# Fitting a nanobody to a YolD-like protein

The target was a YolD-like family protein from Hymenobacteraceae, possibly a single domain of it, and the binder was a 123-residue nanobody.

Target sequence: MQTYLNTIPIVEKEQIPALHFGKEDVLTDPEARKRRMWDLNRATSLGNVYQGKVEITFQTADGEQRRVDTTVWAVDEKYMTLKAGCSIPVTSIIGIEFF

Starting nanobody: QVQLVETGGGLVQAGGSLRLSCAASGSDLGLYLMGWFRQAPGKEREFVATIFWDDGSTYYADSVKGRFTISRDNGKNMVYLQMHSLKPEDTAIYYCAAIPIGPSGSSPNKRYWGQGTQVTVSS

The predicted pose of the binder on its target:
Amino acid sequence: MQTYLNTIPIVEKEQIPALHFGKEDVLTDPEARKRRMWDLNRATSLGNVYQGKVEITFQTADGEQRRVDTTVWAVDEKYMTLKAGCSIPVTSIIGIEFF
Amino acid sequence: QVQLVETGGGLVQAGGSLRLSCAASGSDLGLYLMGWFRQAPGKEREFVATIFWDDGSTYYADSVKGRFTISRDNGKNMVYLQMHSLKPEDTAIYYCAAIPIGPSGSSPNKRYWGQGTQVTVSS
Repeated sequence: MQTYLNTIPIVEKEQIPALHFGKEDVLTDPEARKRRMWDLNRATSLGNVYQGKVEITFQTADGEQRRVDTTVWAVDEKYMTLKAGCSIPVTSIIGIEFF
Repeated sequence: QVQLVETGGGLVQAGGSLRLSCAASGSDLGLYLMGWFRQAPGKEREFVATIFWDDGSTYYADSVKGRFTISRDNGKNMVYLQMHSLKPEDTAIYYCAAIPIGPSGSSPNKRYWGQGTQVTVSS
């Protein structure tokens, strides 16, 4: 169990449409961006196969971090789409944890 | 192209064990989520277990946790399902699957399936 994750607040997916996201990618390292996209594709695979959940850490426009535990339905180069149809820009995603 | 061939099915008494094997060929398996699904008569095909080929991470349906183990042998392109404590409700045709990681895997017609192997658990 990773204790540092307990300090970043968890939001419910229903809260996400009210959030605002920045325009710049929160990751600057190109290799980190590639790993993020691979992990998002892996999360989508689990979501599509058996509705498996992952934990997504993301940043809002104000610089604050949030976590959401959710099924990922789809991802493209711009957006990750969650269960219930809401989306988070890929560029706002810091990381994905599989459990 | 991925080709999948299952073996190891059969008739077994409740409480018994069975090991299914799946030989995979035709593509880089690292691009796939590999797994087992099953279909009982009159029911829809359901998820059993999956493994990411690249790092070996595994995930299970709640109904089989603690009884079934999925594994892989990278050198032989094999996926296995070790089944213990079998129950009559485990009776089904078991299918090996290769599901592309990413958007293609959302389309059922982009997934690869073996022909299936019958597992019958008598009470």

Nothing was tested at the bench, so every structure and every effect on binding here is a model's prediction. Residues are numbered sequentially along each chain, not by an antibody scheme.

The starting design lay against a target helix that includes W38 through V49. The binder's L33, F37, F47, F52, Y59 and I99 gathered around the target's nonpolar L46, V49 and Y50. Further along the helix, the binder's I101 rested on target W38, N41 and R42, while its D54 and D55 made polar contacts. Each candidate was built on the best design so far, the incumbent, and compared with it.

## 1. I101H

The binder bearing I101H, in CDR3, was predicted to engage the target far less tightly than the incumbent. Isoleucine had lain against target W38, N41 and R42, but histidine yielded no reliable docking. Its polar ring may be a poor partner for the carbon-rich parts of those side chains.

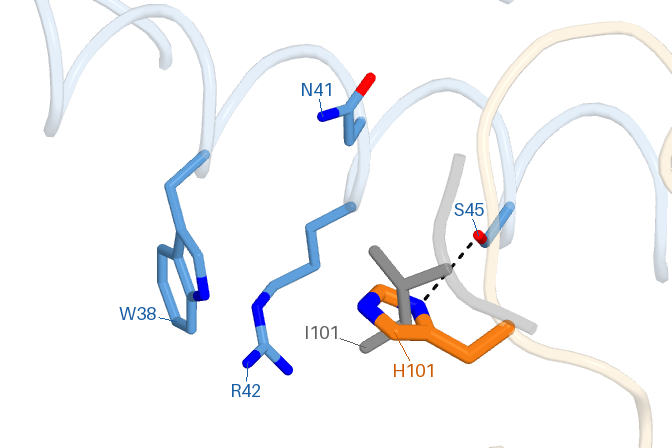
I101H beside target W38, N41, R42 and S45, with the old side chain gray, the new one orange and target residues blue. Dashes in these pictures mark polar contacts in a single prediction; the text follows the consensus of the predictions, so the two can differ.

## 2. Y59P

For Y59P, in CDR2, the computed effect on binding was unfavorable. Tyrosine had covered target L46 and Y50, whereas proline reached only L46. Despite new contacts elsewhere, the binder's L33 slipped off target V49 and its F52 off target L46, suggesting that the aromatic ring helped seat this patch.

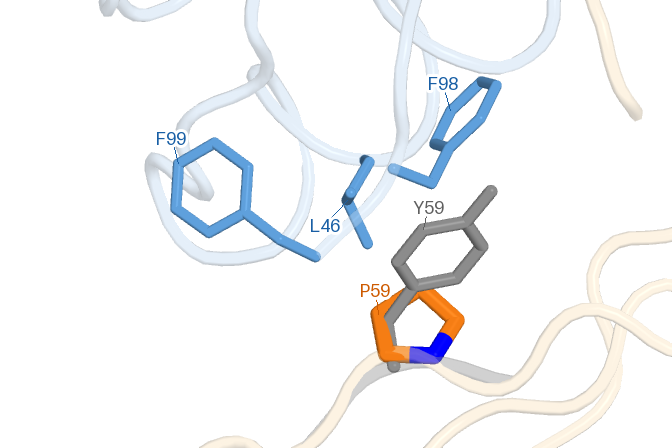
Y59P with target L46, F98 and F99, the old binder laid onto the new pose.

## 3. D54S + R111M

After D54S + R111M, the modelled interface was plausibly far less stable, and no dependable pose emerged. D54 in CDR2 had hydrogen-bonded to target W38, while R111 in CDR3 had only grazed target N48. Losing the aspartate is a reasonable suspect, but this pairing could not isolate it.

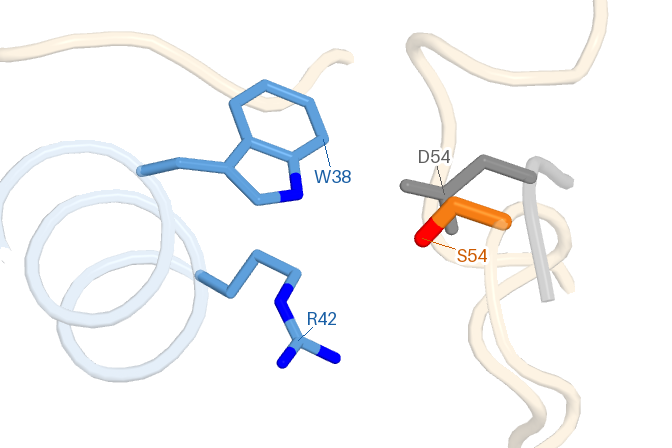
D54S near target W38 and R42.

## 4. G102R

With G102R in CDR3, the nanobody was expected to hold the target much more weakly. The glycine backbone had hydrogen-bonded to target S45, and the arginine version could not be placed with confidence. The contacts did not reveal why.

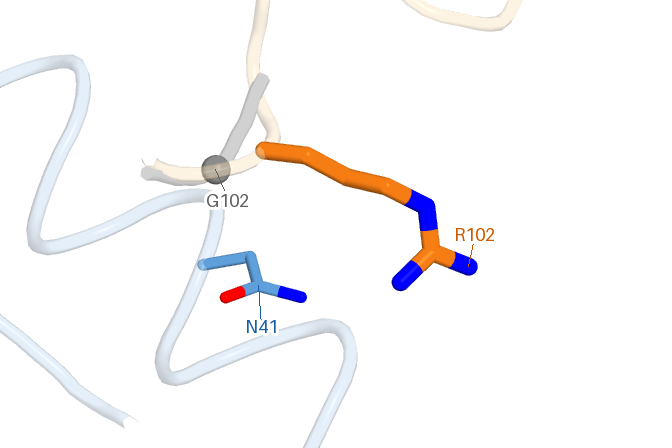
G102R next to target N41.

## 5. L33W

The CDR1 replacement L33W was predicted to be strongly unfavorable for binding. Leucine had nestled against target S45, L46 and V49, and tryptophan left no convincing complex. Its broad, rigid ring system was probably too large for this central spot.

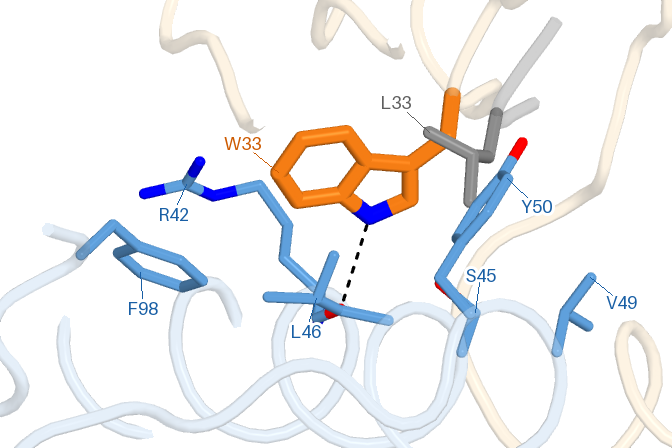
L33W among target R42, S45, L46, V49, Y50 and F98.

## 6. P100V + S106E

The interface after P100V + S106E, both in CDR3, was computed to be much less stable, with no trustworthy pose. P100 had merely brushed target S45, and S106 had hydrogen-bonded to target N48. Either a loosened loop or a longer, charged side chain could have been responsible.

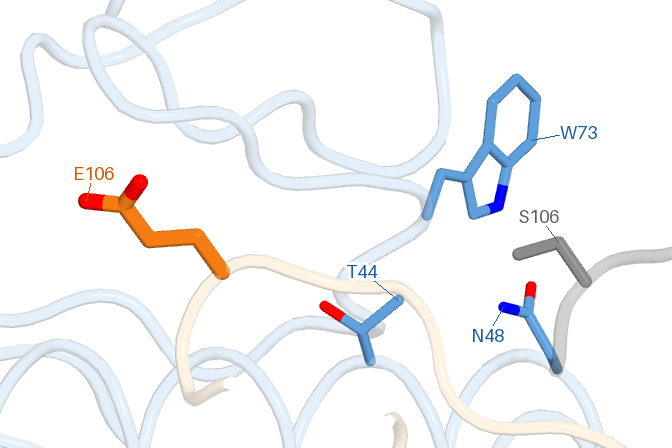
S106E with target T44, N48 and W73, the variant laid onto the earlier design's pose.

## 7. G30N

The G30N candidate was predicted to bind about as tightly as the incumbent, which stayed. This CDR1 glycine had only skimmed target W38, and asparagine found no lasting partner, as might be expected at the edge of an interface.

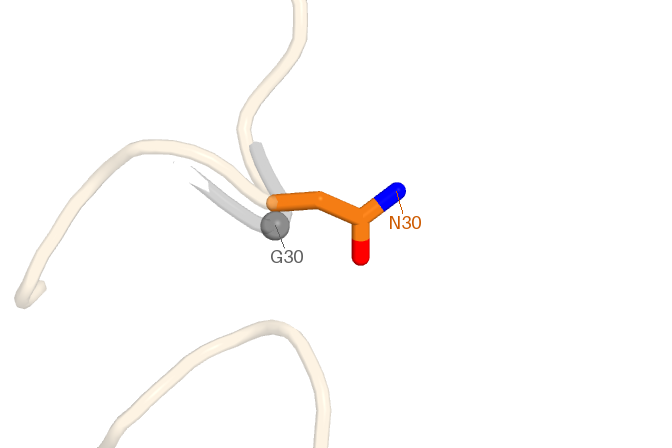
G30N, with no target residue close enough to be drawn.

## 8. T50F

T50F, in CDR2, had an unfavorable modelled effect on binding. Threonine had scarcely reached target L46, while phenylalanine pressed against target V49 and Y50. However, the binder's L33 lost target L46 and its F47 lost target V49. The stiff ring seems to have won its contacts at its neighbors' expense.

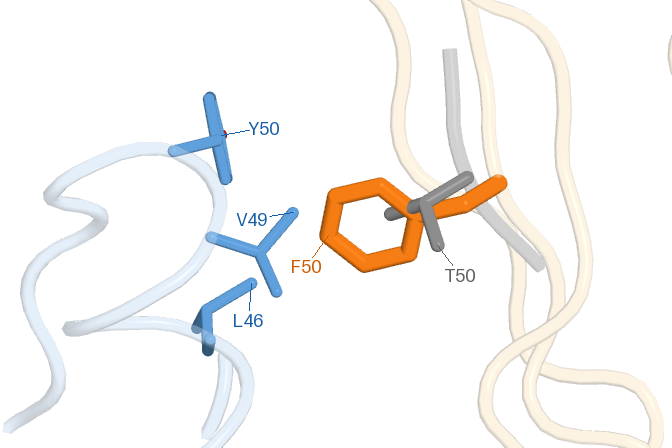
T50F facing target L46, V49 and Y50.

## 9. Y59F

Y59F gave a predicted interface that was plausibly far more stable, and it became the incumbent. The CDR2 ring kept target L46 and Y50 and added target F98. The binder's F52 also reached F98, and its D54 formed a salt bridge with target R42.

Those two side gains had also accompanied proline, so they alone could not explain the result. More likely, removing the hydroxyl while keeping the ring suited this greasy corner.

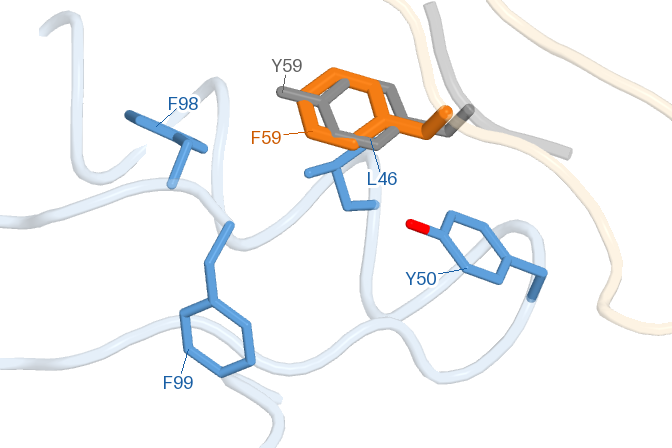
Y59F among target L46, Y50, F98 and F99.

## 10. F59L

Carrying F59L, the binder was expected to engage the target far less tightly than the new incumbent. Phenylalanine had spanned target L46, Y50 and F98, but leucine produced no settled pose. Being nonpolar was apparently not enough without the ring's reach and flat face.

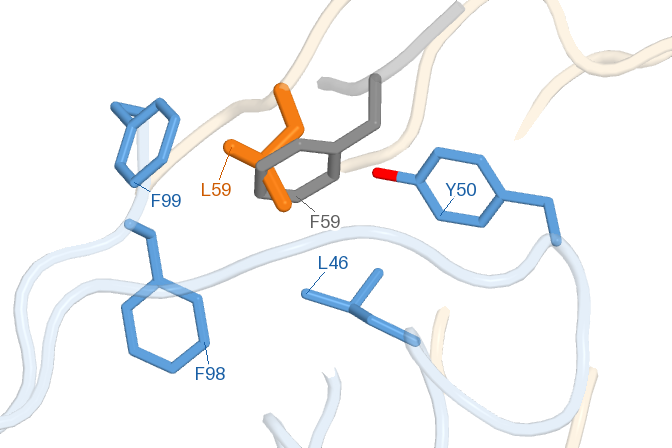
F59L with target L46, Y50, F98 and F99.

## 11. F52W

For F52W, in CDR2, the computed effect on binding was sharply unfavorable. Phenylalanine had fitted against target R42, L46 and F98, and the tryptophan version failed to dock convincingly. The site may have had room for only a single ring.

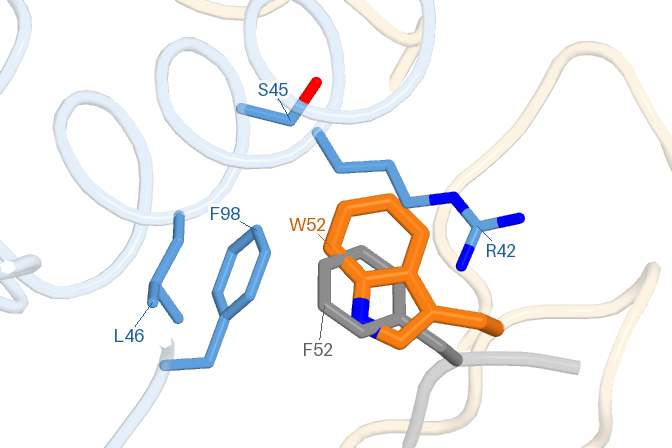
F52W beside target R42, S45, L46 and F98.

## 12. S57I + G102K

After S57I + G102K, the modelled interface was plausibly more stable, and both replacements were carried forward. In CDR2, S57 had lacked a steady partner, whereas isoleucine rested on target F98. In CDR3, lysine gave up glycine's backbone hydrogen bond to target S45 and only grazed target N41. The binder's L33 and F47 both lost target V49.

Extra nonpolar cover on F98 is an appealing explanation, but neither replacement was tried alone. Nor was it clear why lysine was accommodated here when arginine had not been earlier.

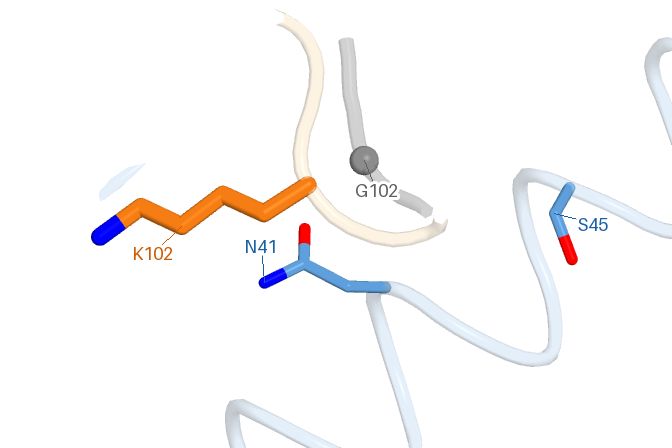
G102K near target N41 and S45.

## 13. L33M

The binder bearing L33M was predicted to hold on about as tightly as the incumbent, so leucine stayed. Methionine kept target S45 and L46 and regained V49. Other contacts appeared, including some with target W38, but the binder's F52 lost target L46. A slender, nonpolar substitute seemed to be an even trade.

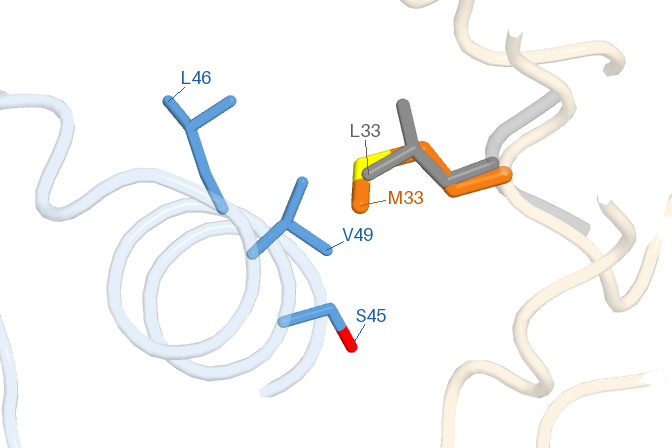
L33M against target S45, L46 and V49.

## 14. L33R

L33R was computed to be highly unfavorable for binding. Where leucine had touched target S45 and L46, arginine left no credible pose. Burying a charge beside the helix's nonpolar face was probably too costly.

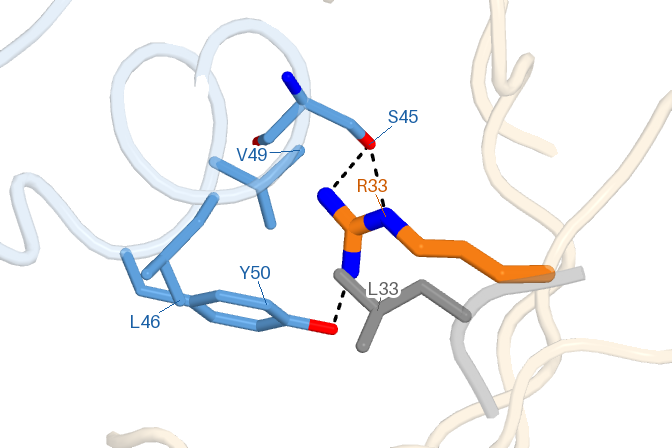
L33R with target S45, L46, V49 and Y50.

## 15. I99Y

With I99Y in CDR3, the predicted interface was about as stable as before, and the replacement was not kept. Isoleucine had rested on target V49 alone. Tyrosine extended to target S45 and N48, hydrogen-bonding to the latter, and other binder residues gained contacts too. Why this brought no clear benefit was not apparent.

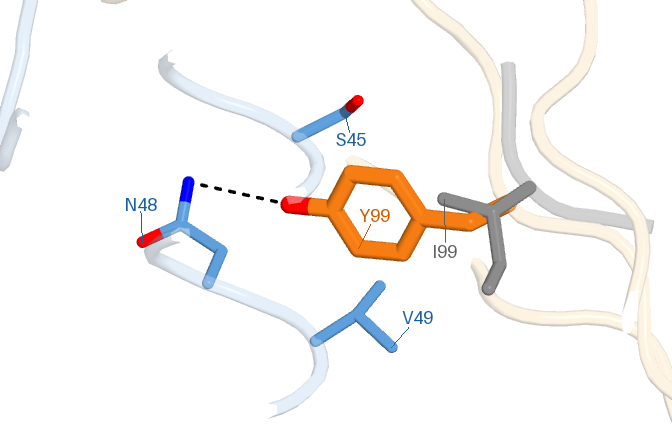
I99Y alongside target S45, N48 and V49.

## 16. T50L

The T50L candidate was expected to engage the target more tightly, and it took over as incumbent. Threonine had only brushed target L46, V49 and Y50, while leucine settled against V49 and Y50. The binder's L31 and D54 also gained packing on target W38, and its S104 on target A74. Leucine may have filled the gap without the crowding suspected for phenylalanine, although that was tried on an earlier design.

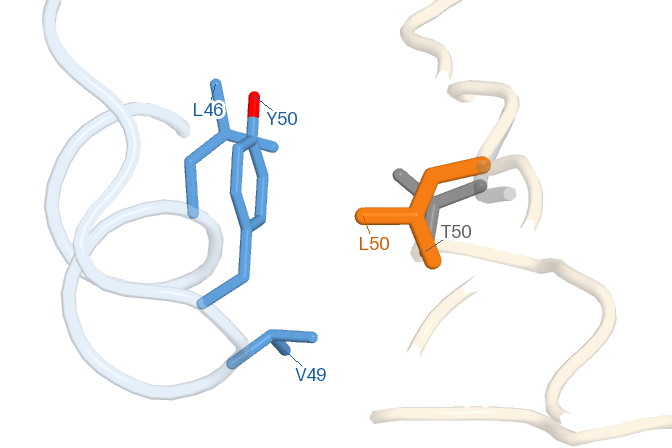
T50L facing target L46, V49 and Y50.

## 17. F52Q

The modelled effect of F52Q on binding was strongly unfavorable. Phenylalanine's packing on target R42, L46 and F98 gave way to faint contact with W38 and R42. The binder's L33 also lost target S45 and L46, and its L50 lost target Y50. The phenyl ring thus appeared to support the surrounding cluster in a way that a polar amide could not.

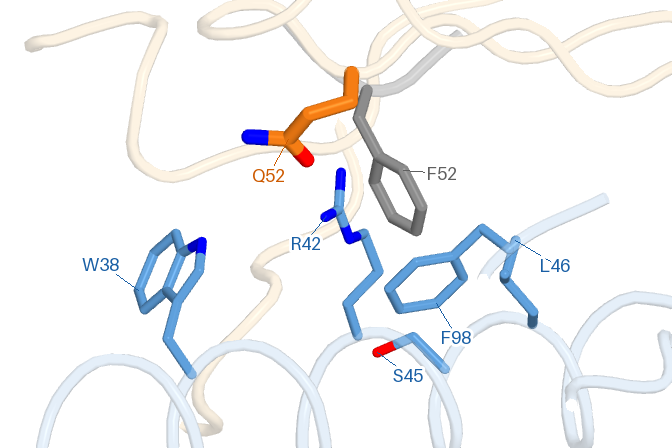
F52Q among target W38, R42, S45, L46 and F98.

## 18. R111A

After R111A, the computed interface was plausibly as stable as before, and the incumbent stood. This CDR3 arginine had by now formed a hydrogen bond to the backbone of target N48, whereas alanine made no steady contact. That bond seemed dispensable, which points tentatively to D54S as the trouble in candidate 3.

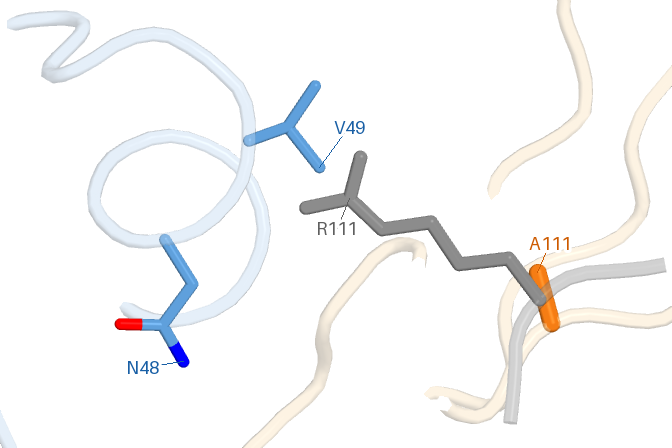
R111A near target N48 and V49.

## 19. I101Y

With I101Y, the binder was predicted to engage the target about as tightly as the incumbent, and isoleucine was retained. Tyrosine covered the same target W38, N41 and R42, though the binder's S104 lost target A74. Since this larger ring fitted, size was an unlikely reason for histidine's earlier result.

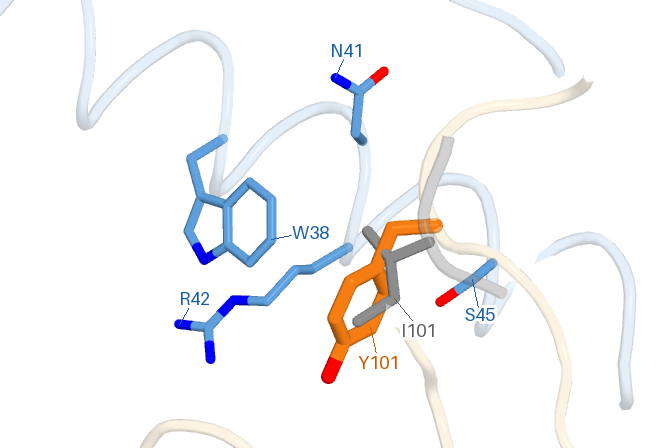
I101Y against target W38, N41, R42 and S45.

## What this target wants

The best design overall was candidate 16, carrying T50L + S57I + Y59F + G102K. It was predicted to bind far better than the start, with a confidently modelled interface.

Final nanobody: QVQLVETGGGLVQAGGSLRLSCAASGSDLGLYLMGWFRQAPGKEREFVALIFWDDGITFYADSVKGRFTISRDNGKNMVYLQMHSLKPEDTAIYYCAAIPIKPSGSSPNKRYWGQGTQVTVSS

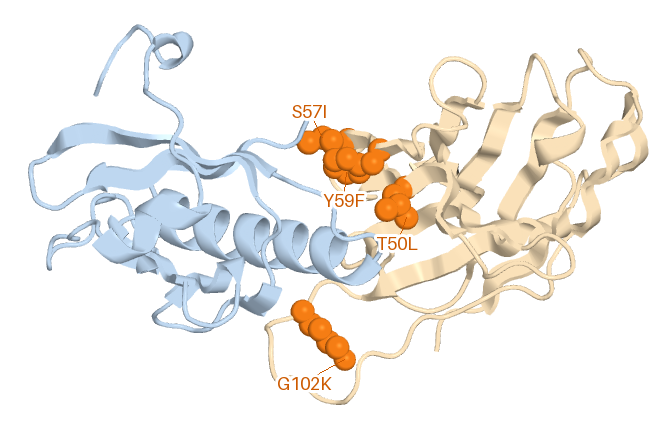
The final complex, with the target pale blue, the binder pale orange and side chains that differ from the start as orange spheres.

The predictions favor closely fitted nonpolar cover over target L46, V49, Y50 and F98. On the binder, that means phenylalanine at 52 and 59, leucine at 50, and leucine or methionine at 33, alongside framework F37 and F47. Isoleucine at 57 adds to this patch, though its benefit was never separated from that of K102.

Around target W38, N41 and R42, the models favor isoleucine or tyrosine at binder position 101. The binder's D54 and D55 look worth keeping, since both formed salt bridges with target R42 in the final design, and D55 also with R35. Its S104 hydrogen-bonded to the backbone of target V75, but was never varied.

The predictions argue against oversized rings at binder positions 33, 50 and 52, and against losing the ring at 59. They also disfavor arginine at 33 or 102, glutamine at 52 and histidine at 101. Above all, they favor side chains that fill the available space while leaving their neighbors seated, as extra contacts alone did not guarantee a gain.